# A nanobody against ribosomal protein L7ae, replacement by replacement

Our target is the 50S ribosomal protein L7ae from Bacillota: MNHIYGTLGIAKAARKLVSGDLLIDAIAQKRVNLVIVCEDASDRTKKNIQNKCAHYLIPCHVYGTVAQMSAALSAHRVAVGIADQGFSKSILNSLKEVKV

Our starting binder is a 125-residue nanobody: QVQLVESGGGSVQAGGSLRLSCAASGRTSGISYMAWFRQAPGKERENVAVIDWSDGKTYYAESVKGRFTISRDNAKNTVYLQMNSLKPEDTAVYYCAAFVRIGRDGDYDKYRLYWGQGTQVTVSS

This is the structural model for those sequences.
Amino acid sequence: MNHIYGTLGIAKAARKLVSGDLLIDAIAQKRVNLVIVCEDASDRTKKNIQNKCAHYLIPCHVYGTVAQMSAALSAHRVAVGIADQGFSKSILNSLKEVKV
Amino acid sequence: QVQLVESGGGSVQAGGSLRLSCAASGRTSGISYMAWFRQAPGKERENVAVIDWSDGKTYYAESVKGRFTISRDNAKNTVYLQMNSLKPEDTAVYYCAAFVRIGRDGDYDKYRLYWGQGTQVTVSS
Repeated sequence: MNHIYGTLGIAKAARKLVSGDLLIDAIAQKRVNLVIVCEDASDRTKKNIQNKCAHYLIPCHVYGTVAQMSAALSAHRVAVGIADQGFSKSILNSLKEVKV
Repeated sequence: QVQLVESGGGSVQAGGSLRLSCAASGRTSGISYMAWFRQAPGKERENVAVIDWSDGKTYYAESVKGRFTISRDNAKNTVYLQMNSLKPEDTAVYYCAAFVRIGRDGDYDKYRLYWGQGTQVTVSS
């Protein structure tokens, strides 16, 4: 089982996620600790989010598919921000374990 | 570390009920959330229900609201899923999960997600 999507599902239930129209503002206000963007999101969407995260020094990772993220969140989503340090650190550590 | 053991799965007719249990053992003092997930053949694993261990607040996927109830027994470190009005679409392997504080990393708590082995639920028409 993918630890990242399991943790995202729990974080959504606990209302610790920001997505959709509110995500860019949350990045700019530094209200999120980590952003995940789907690999199969459009190039424009990925570039826009990655550039915003880089500007505001928010960790940003391209990971997984829209199908996987949407299943985890029970809604169509191409990106998500995690507004909780505990959930964010857990996900970030799992992302580091995937990288060699 | 935490071990999770699910039980209560089986086969039922549509409209029937089942109750799943998940007992947590090991270093359970750090349990922060417990949850049920399910995975149908050919589909992604999805969250079904979550319970916040600190205050007992519960959260449900829209597809199961009004039919499923997550509950807990704190003394036994056990979470339950009461599944009523079952439909063939509920057929899946059901997994218990626990989000557990396992220590500190500097000034912040360190967390880990643990999974059970799953229990099969089959709903026939």

The site is mostly helical. The target's Gly6, Ile10, Ala13 and Ala14 offer a largely nonpolar surface, with Gln85, Gly86, Phe87, Lys89 and Ser90 alongside, and the nanobody meets it with all three CDR loops and part of its framework. Residues are numbered sequentially along each chain, without an antibody numbering scheme.

Every structure and outcome here comes from computation, not measurement. We compare each variant with the parent sequence, meaning the best design so far.

## Phe99Tyr and Leu113Phe

We begin in CDR3, where Phe99 rests against the target's Thr7, Phe87 and Ser90, and Leu113 against its His3 and Gly6. With both replacements, predicted binding deteriorates sharply.

Phe113 adds the target's Thr7 and Ile10. Tyr99 hydrogen-bonds to Ser90 but leaves Thr7, and the binder's Ala35, Tyr111 and Trp115 each lose a contact. The hydroxyl may disturb a snug fit, though we cannot separate the two changes.

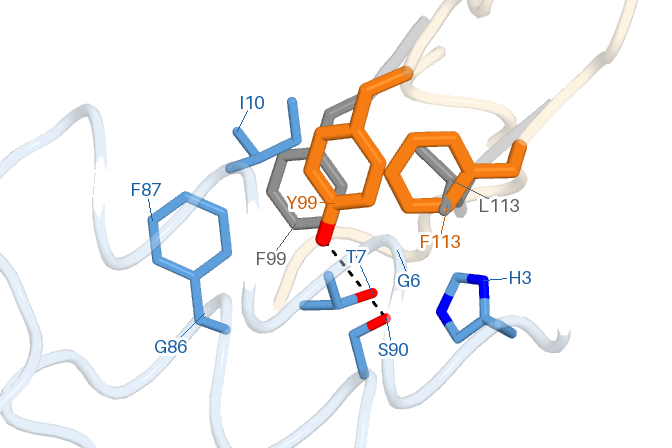
Leu113Phe and Phe99Tyr near the target's His3, Ile10, Phe87 and Ser90, with old side chains gray, new ones orange and target residues blue. These views use one predicted model apiece and draw its polar contacts as dashes; the discussion ignores those that don't recur across predictions.

## Ser32Tyr, Tyr108Asp and Arg112Tyr

Ser32 in CDR1 and Arg112 in CDR3 have no steady contact, while Tyr108, also in CDR3, touches the target's Gln85. If you make these replacements, predicted binding goes down.

Tyr32 gains a hydrogen bond to the target's Asp84, but neither Asp108 nor Tyr112 engages. The binder's Asp105 loses its salt bridge to Lys89, and Leu113 and Trp115 each shed a contact. Those scattered losses may outweigh the gain.

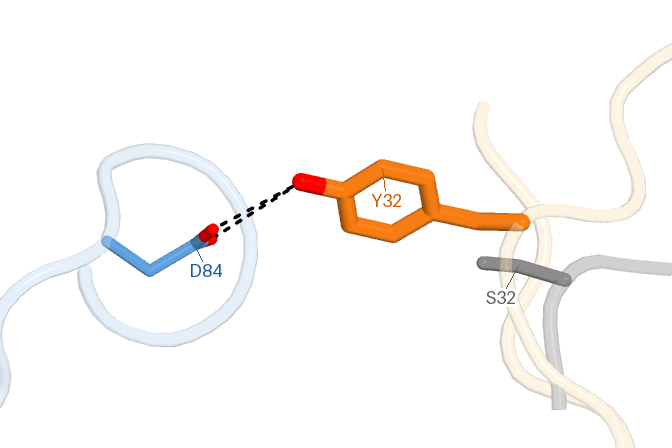
Ser32Tyr beside the target's Asp84.

## Val100Ala, Arg104Tyr and Leu113Phe

Of these CDR3 residues, only Leu113 holds a steady contact, with the target's His3 and Gly6. Carrying all three replacements, the binder is expected to attach more firmly, and this becomes our parent sequence.

Ala100 and Tyr104 stay off the target, while Phe113 again extends to Thr7 and Ile10. A broad ring plausibly covers the surface around tiny Gly6 better, although its companions could contribute indirectly.

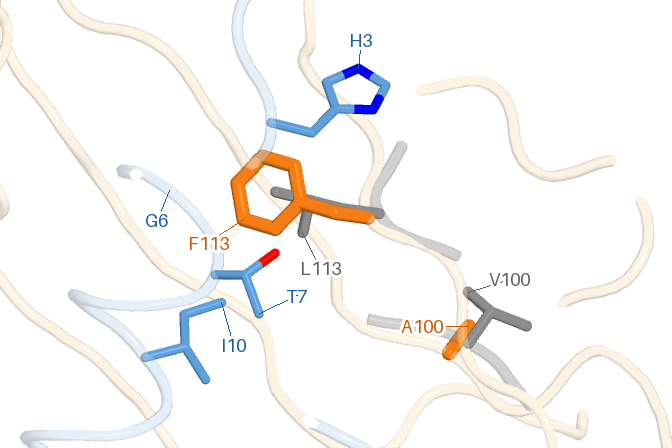
Leu113Phe and Val100Ala, with the target's His3, Gly6, Thr7 and Ile10.

## Phe99Ser, Tyr108Phe and Phe113Thr

Phe99 now touches the target's Thr7, Ile10, Phe87 and Ser90; Tyr108 its Gln85; and Phe113 its His3, Gly6, Thr7 and Ile10. With these replacements in place, the binder falls far below the parent sequence in predicted binding.

No reliable bound arrangement emerges. Trading two large rings for small polar groups probably removes much of the nonpolar surface that covers Ile10.

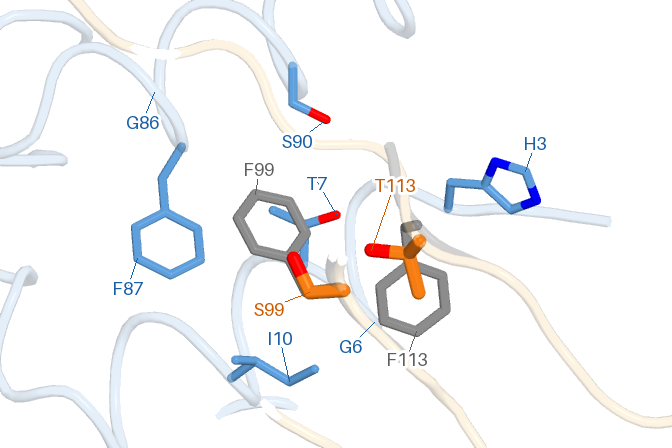
Phe113Thr and Phe99Ser overlaid on the parent's pose, near the target's Gly6, Ile10 and Phe87.

## Tyr108Asp

Here Tyr108, which leans on the target's Gln85, changes alone. Predicted binding holds about steady, so we keep the parent sequence.

Asp108 makes no lasting contact and the binder's Asp105 loses its salt bridge to Lys89, while its Tyr59 picks up the target's Ala14. Neither lost interaction seems essential, which suggests that this replacement alone does not explain the earlier three-way decline.

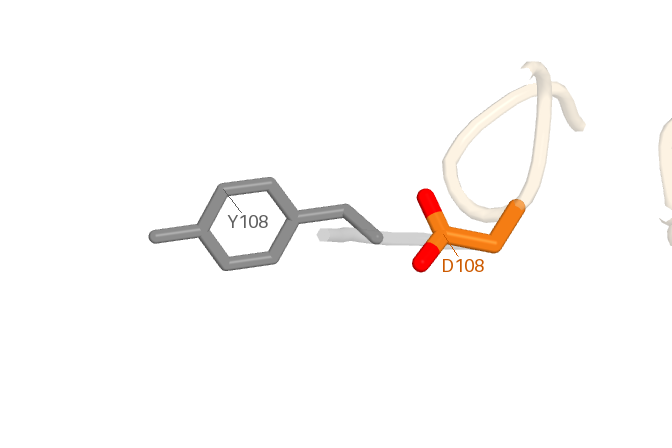
Tyr108Asp, with the previous binder overlaid on the new pose and no target residue near enough to draw.

## Ser32Arg and Tyr59Ser

Ser32 has no steady partner, and Tyr59 in CDR2 lies against the target's Ala13. If you make both replacements, predicted binding goes up, and we carry them forward.

Arg32 makes no steady contact either, and Ser59 still touches Ala13. The contacts do not explain this gain, and we cannot assign it to either change.

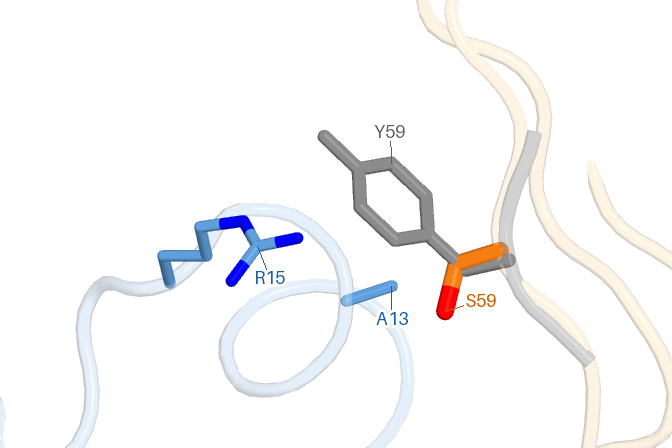
Tyr59Ser beside the target's Ala13 and Arg15.

## Val50Phe

Val50, in CDR2, sits against the target's Ile10 and Ala13. Carrying phenylalanine there, the binder is predicted to attach more firmly, giving us a new parent sequence.

Phe50 keeps both contacts and reaches Ala14. The binder's framework Phe37 gains the target's Gly9, while Ser59 eases away from Ala13. Alanines leave room above a helix, and the larger nonpolar side chain probably fills it.

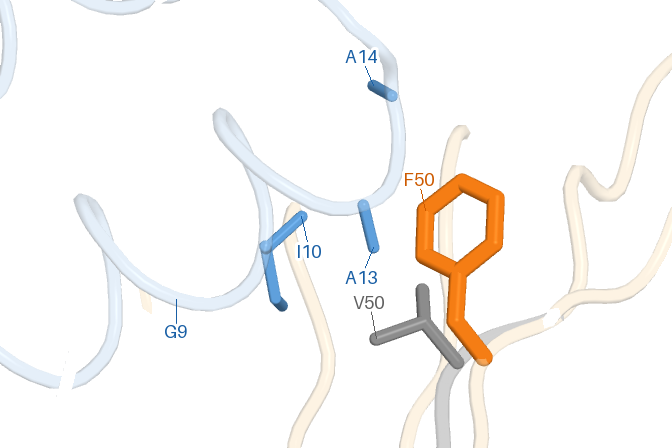
Val50Phe with the target's Gly9, Ile10, Ala13 and Ala14.

## Tyr111Arg

Tyr111, in CDR3, covers the target's Gly86. With arginine in place, the binder badly underperforms the parent sequence in the prediction.

Arg111 still touches Gly86, but the binder's Tyr108 loses the target's Gln85 and Lys89. Since Tyr108's contact seemed dispensable earlier, that is an incomplete explanation. Perhaps a flat ring suits the exposed glycine backbone and steadies the loop, whereas arginine brings flexibility and positive charge near Lys89.

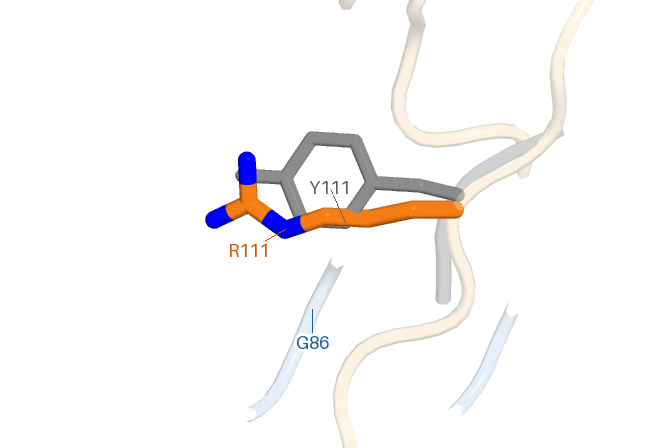
Tyr111Arg beside the target's Gly86.

## Ser59Tyr and Tyr108Lys

Ser59 only grazes the target's Ala13, while Tyr108 lies against its Gln85 and Lys89. With this pair, modelled binding deteriorates steeply.

We get no trustworthy pose to inspect. Lys108 might repel the target's Lys89, and the restored Tyr59 might crowd the binder's newly enlarged Phe50. Either remains conjecture.

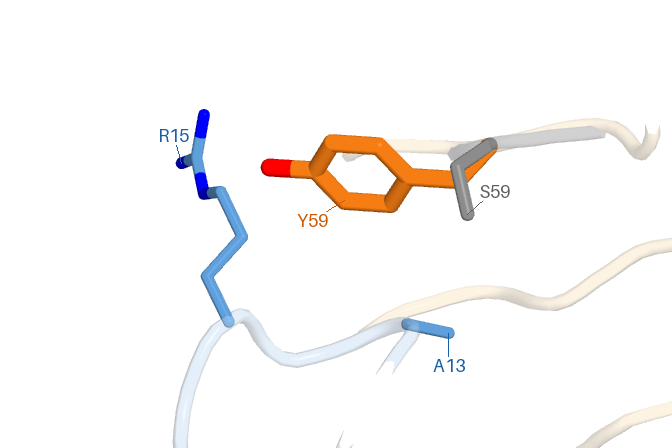
Ser59Tyr overlaid on the parent's pose, beside the target's Ala13 and Arg15.

## Tyr33Gln and Phe50Leu

Tyr33 in CDR1 spans the target's Ile10, Ala14 and Phe87, and Phe50 covers its Ile10, Ala13 and Ala14. If you make these replacements, predicted binding goes far down.

The binder has no dependable placement. Glutamine is polar and leucine is smaller than phenylalanine, so together they likely thin the cover over Ile10 and Ala14.

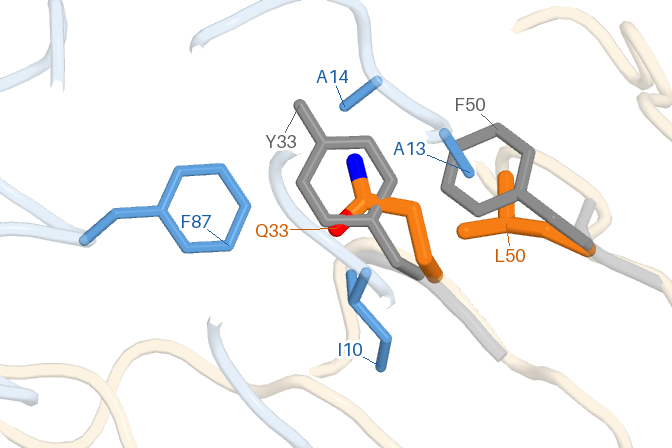
Tyr33Gln and Phe50Leu overlaid on the parent's pose, with the target's Ile10, Ala13, Ala14 and Phe87.

## Phe99Leu and Phe113Val

Phe99 contacts the target's Ile10, Phe87 and Ser90. Phe113 covers its His3, Gly6, Thr7 and Ile10, and hydrogen-bonds to His3 through the backbone. Carrying these replacements, the binder is expected to attach much less firmly.

Again the pose is uncertain. Both new residues are hydrophobic, so that property alone appears insufficient: ring size and shape probably matter at one or both positions.

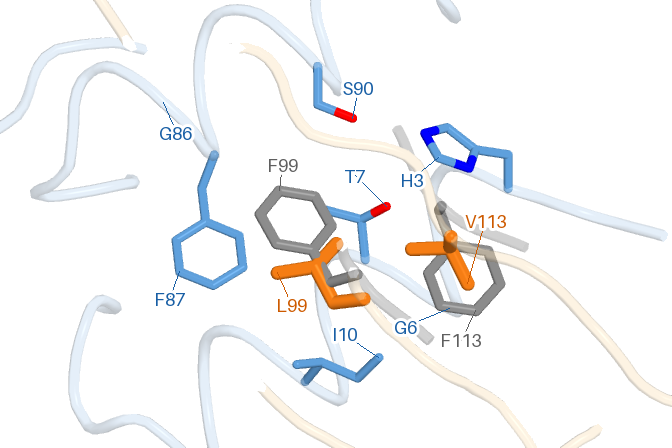
Phe113Val and Phe99Leu near the target's His3, Gly6, Ile10 and Phe87.

## Phe50Val and Arg112Lys

Phe50 lies over the target's Ile10, Ala13 and Ala14, while Arg112 just brushes its Ser90. With both replacements in place, the binder is predicted to underperform the parent sequence.

Val50 gives up Ala14, the binder's Ser59 returns to Ala13, and Lys112 has no steady partner. This mirrors the gain from Val50Phe alone, so the lost ring is the likelier cause.

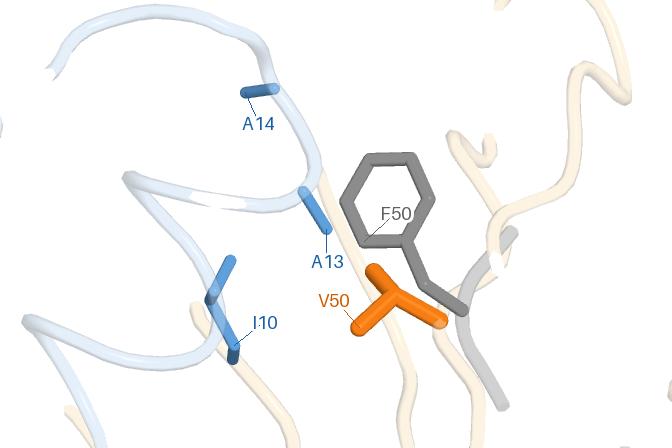
Phe50Val with the target's Ile10, Ala13 and Ala14.

## Phe99His, Tyr108Phe and Phe113Leu

These CDR3 rings respectively touch the target's Ile10, Phe87 and Ser90; its Gln85 and Lys89; and its His3, Gly6, Thr7 and Ile10. With the three replacements, computed binding deteriorates greatly.

His99 hydrogen-bonds to Ser90 but leaves Ile10, Leu113 leaves Thr7 and Ile10, and Phe108 disengages. The binder's Ser59 gains a hydrogen bond to the backbone of the target's Ala13. As with Tyr99, new polar bonds seem unable to repay lost packing.

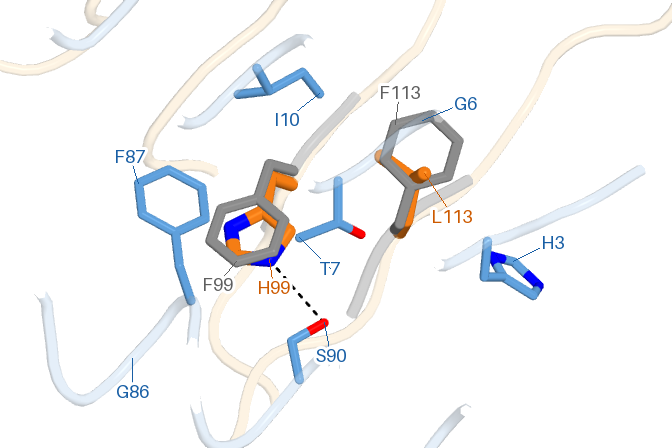
Phe113Leu and Phe99His near the target's Thr7, Ile10, Phe87 and Ser90.

## Tyr33Phe and Phe50Tyr

Tyr33 and Phe50 both touch the target's Ile10 and Ala14, with Tyr33 also reaching Phe87 and Phe50 reaching Ala13. If you move the hydroxyl from one ring to the other, predicted binding drops heavily.

No convincing pose remains, although both residues are still aromatic. Position 50 may bury a hydroxyl without a partner, or position 33 may need its own; the pair cannot tell us which.

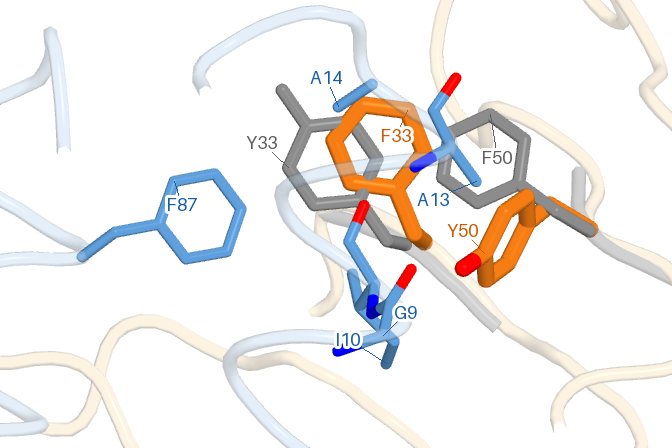
Phe50Tyr and Tyr33Phe overlaid on the parent's pose, with the target's Ile10, Ala13, Ala14 and Phe87.

## Tyr33Val, Ser59Val and Tyr108Met

Tyr33 bridges the target's Ile10, Ala14 and Phe87, Ser59 skims its Ala13, and Tyr108 meets its Gln85 and Lys89. Carrying these replacements, the binder is predicted to attach far less firmly.

The placement is too uncertain for reading contacts. Short, branched valine probably cannot span what Tyr33 does, though the other changes may share responsibility.

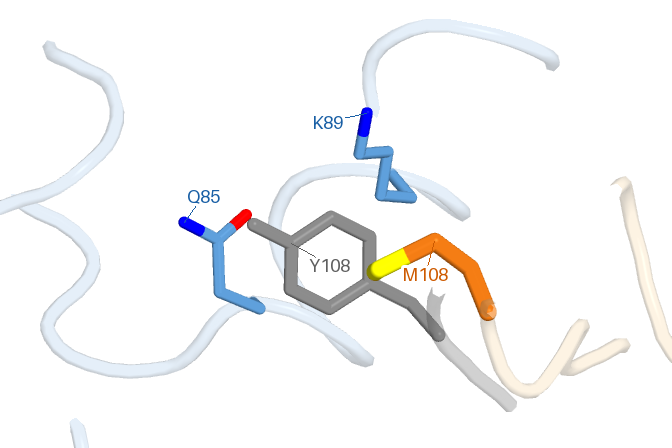
Tyr108Met overlaid on the parent's pose, beside the target's Gln85 and Lys89.

## Tyr108Met

Now only Tyr108 changes, at its contact with the target's Gln85 and Lys89. With methionine in place, the binder roughly matches the parent sequence in predicted binding, and the parent stays.

Met108 keeps both contacts, though the binder's Phe113 loses its backbone hydrogen bond to His3. A flexible nonpolar chain apparently serves here, which points to position 33, position 59 or their combination in the preceding variant.

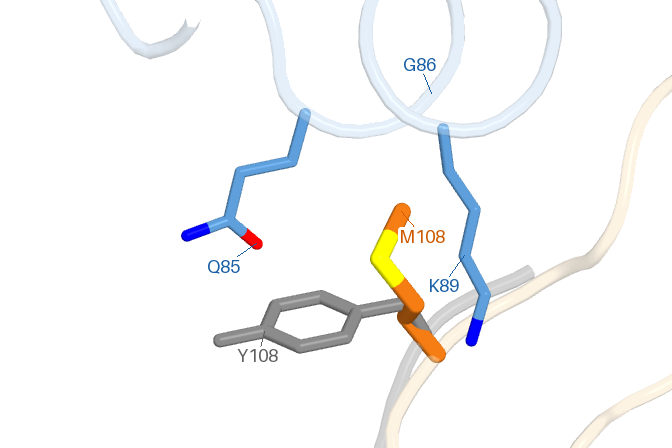
Tyr108Met with the target's Gln85, Gly86 and Lys89.

## The resulting design

Our best design carries Ser32Arg, Val50Phe, Tyr59Ser, Val100Ala, Arg104Tyr and Leu113Phe: QVQLVESGGGSVQAGGSLRLSCAASGRTSGIRYMAWFRQAPGKERENVAFIDWSDGKTSYAESVKGRFTISRDNAKNTVYLQMNSLKPEDTAVYYCAAFARIGYDGDYDKYRFYWGQGTQVTVSS

Its predicted binding is far better than the starting nanobody's, and its modelled interface is confident, although the binder's Lys57 sits near the target's like-charged Arg15.

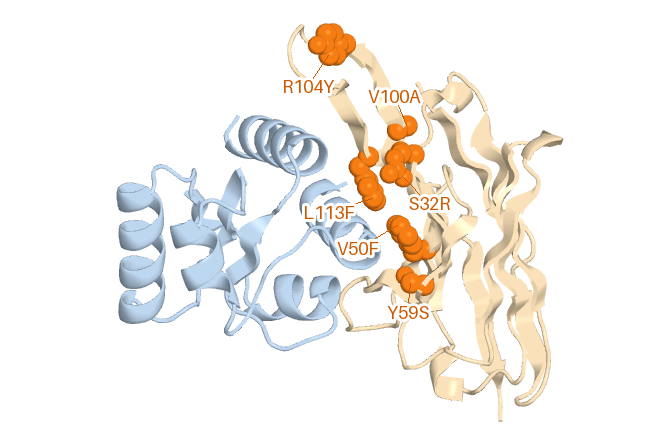
The whole final complex, with the target pale blue, the binder pale orange and side chains that differ from the start as orange spheres.

## What this target wants

The predictions favor a cluster of aromatic rings around the target's Ile10: the binder's Tyr33, Phe50, Phe99 and Phe113, supported by framework Phe37 and Trp115. They also favor Tyr111 over the target's Gly86. The evidence is cleanest for Phe50 and Tyr111, where single replacements isolate the effect; the other preferences rest on grouped changes or contacts alone.

Position 108 is more forgiving, accepting aspartate or methionine with little predicted change. Arg32 and Ser59 are favored as a pair, for reasons the contacts leave open.

The predictions argue against shrinking the central rings, making them more polar, exchanging tyrosine and phenylalanine between positions 33 and 50, or putting arginine at 111. Above all, they favor close nonpolar coverage of the target's helical surface over extra hydrogen bonds gained at its expense.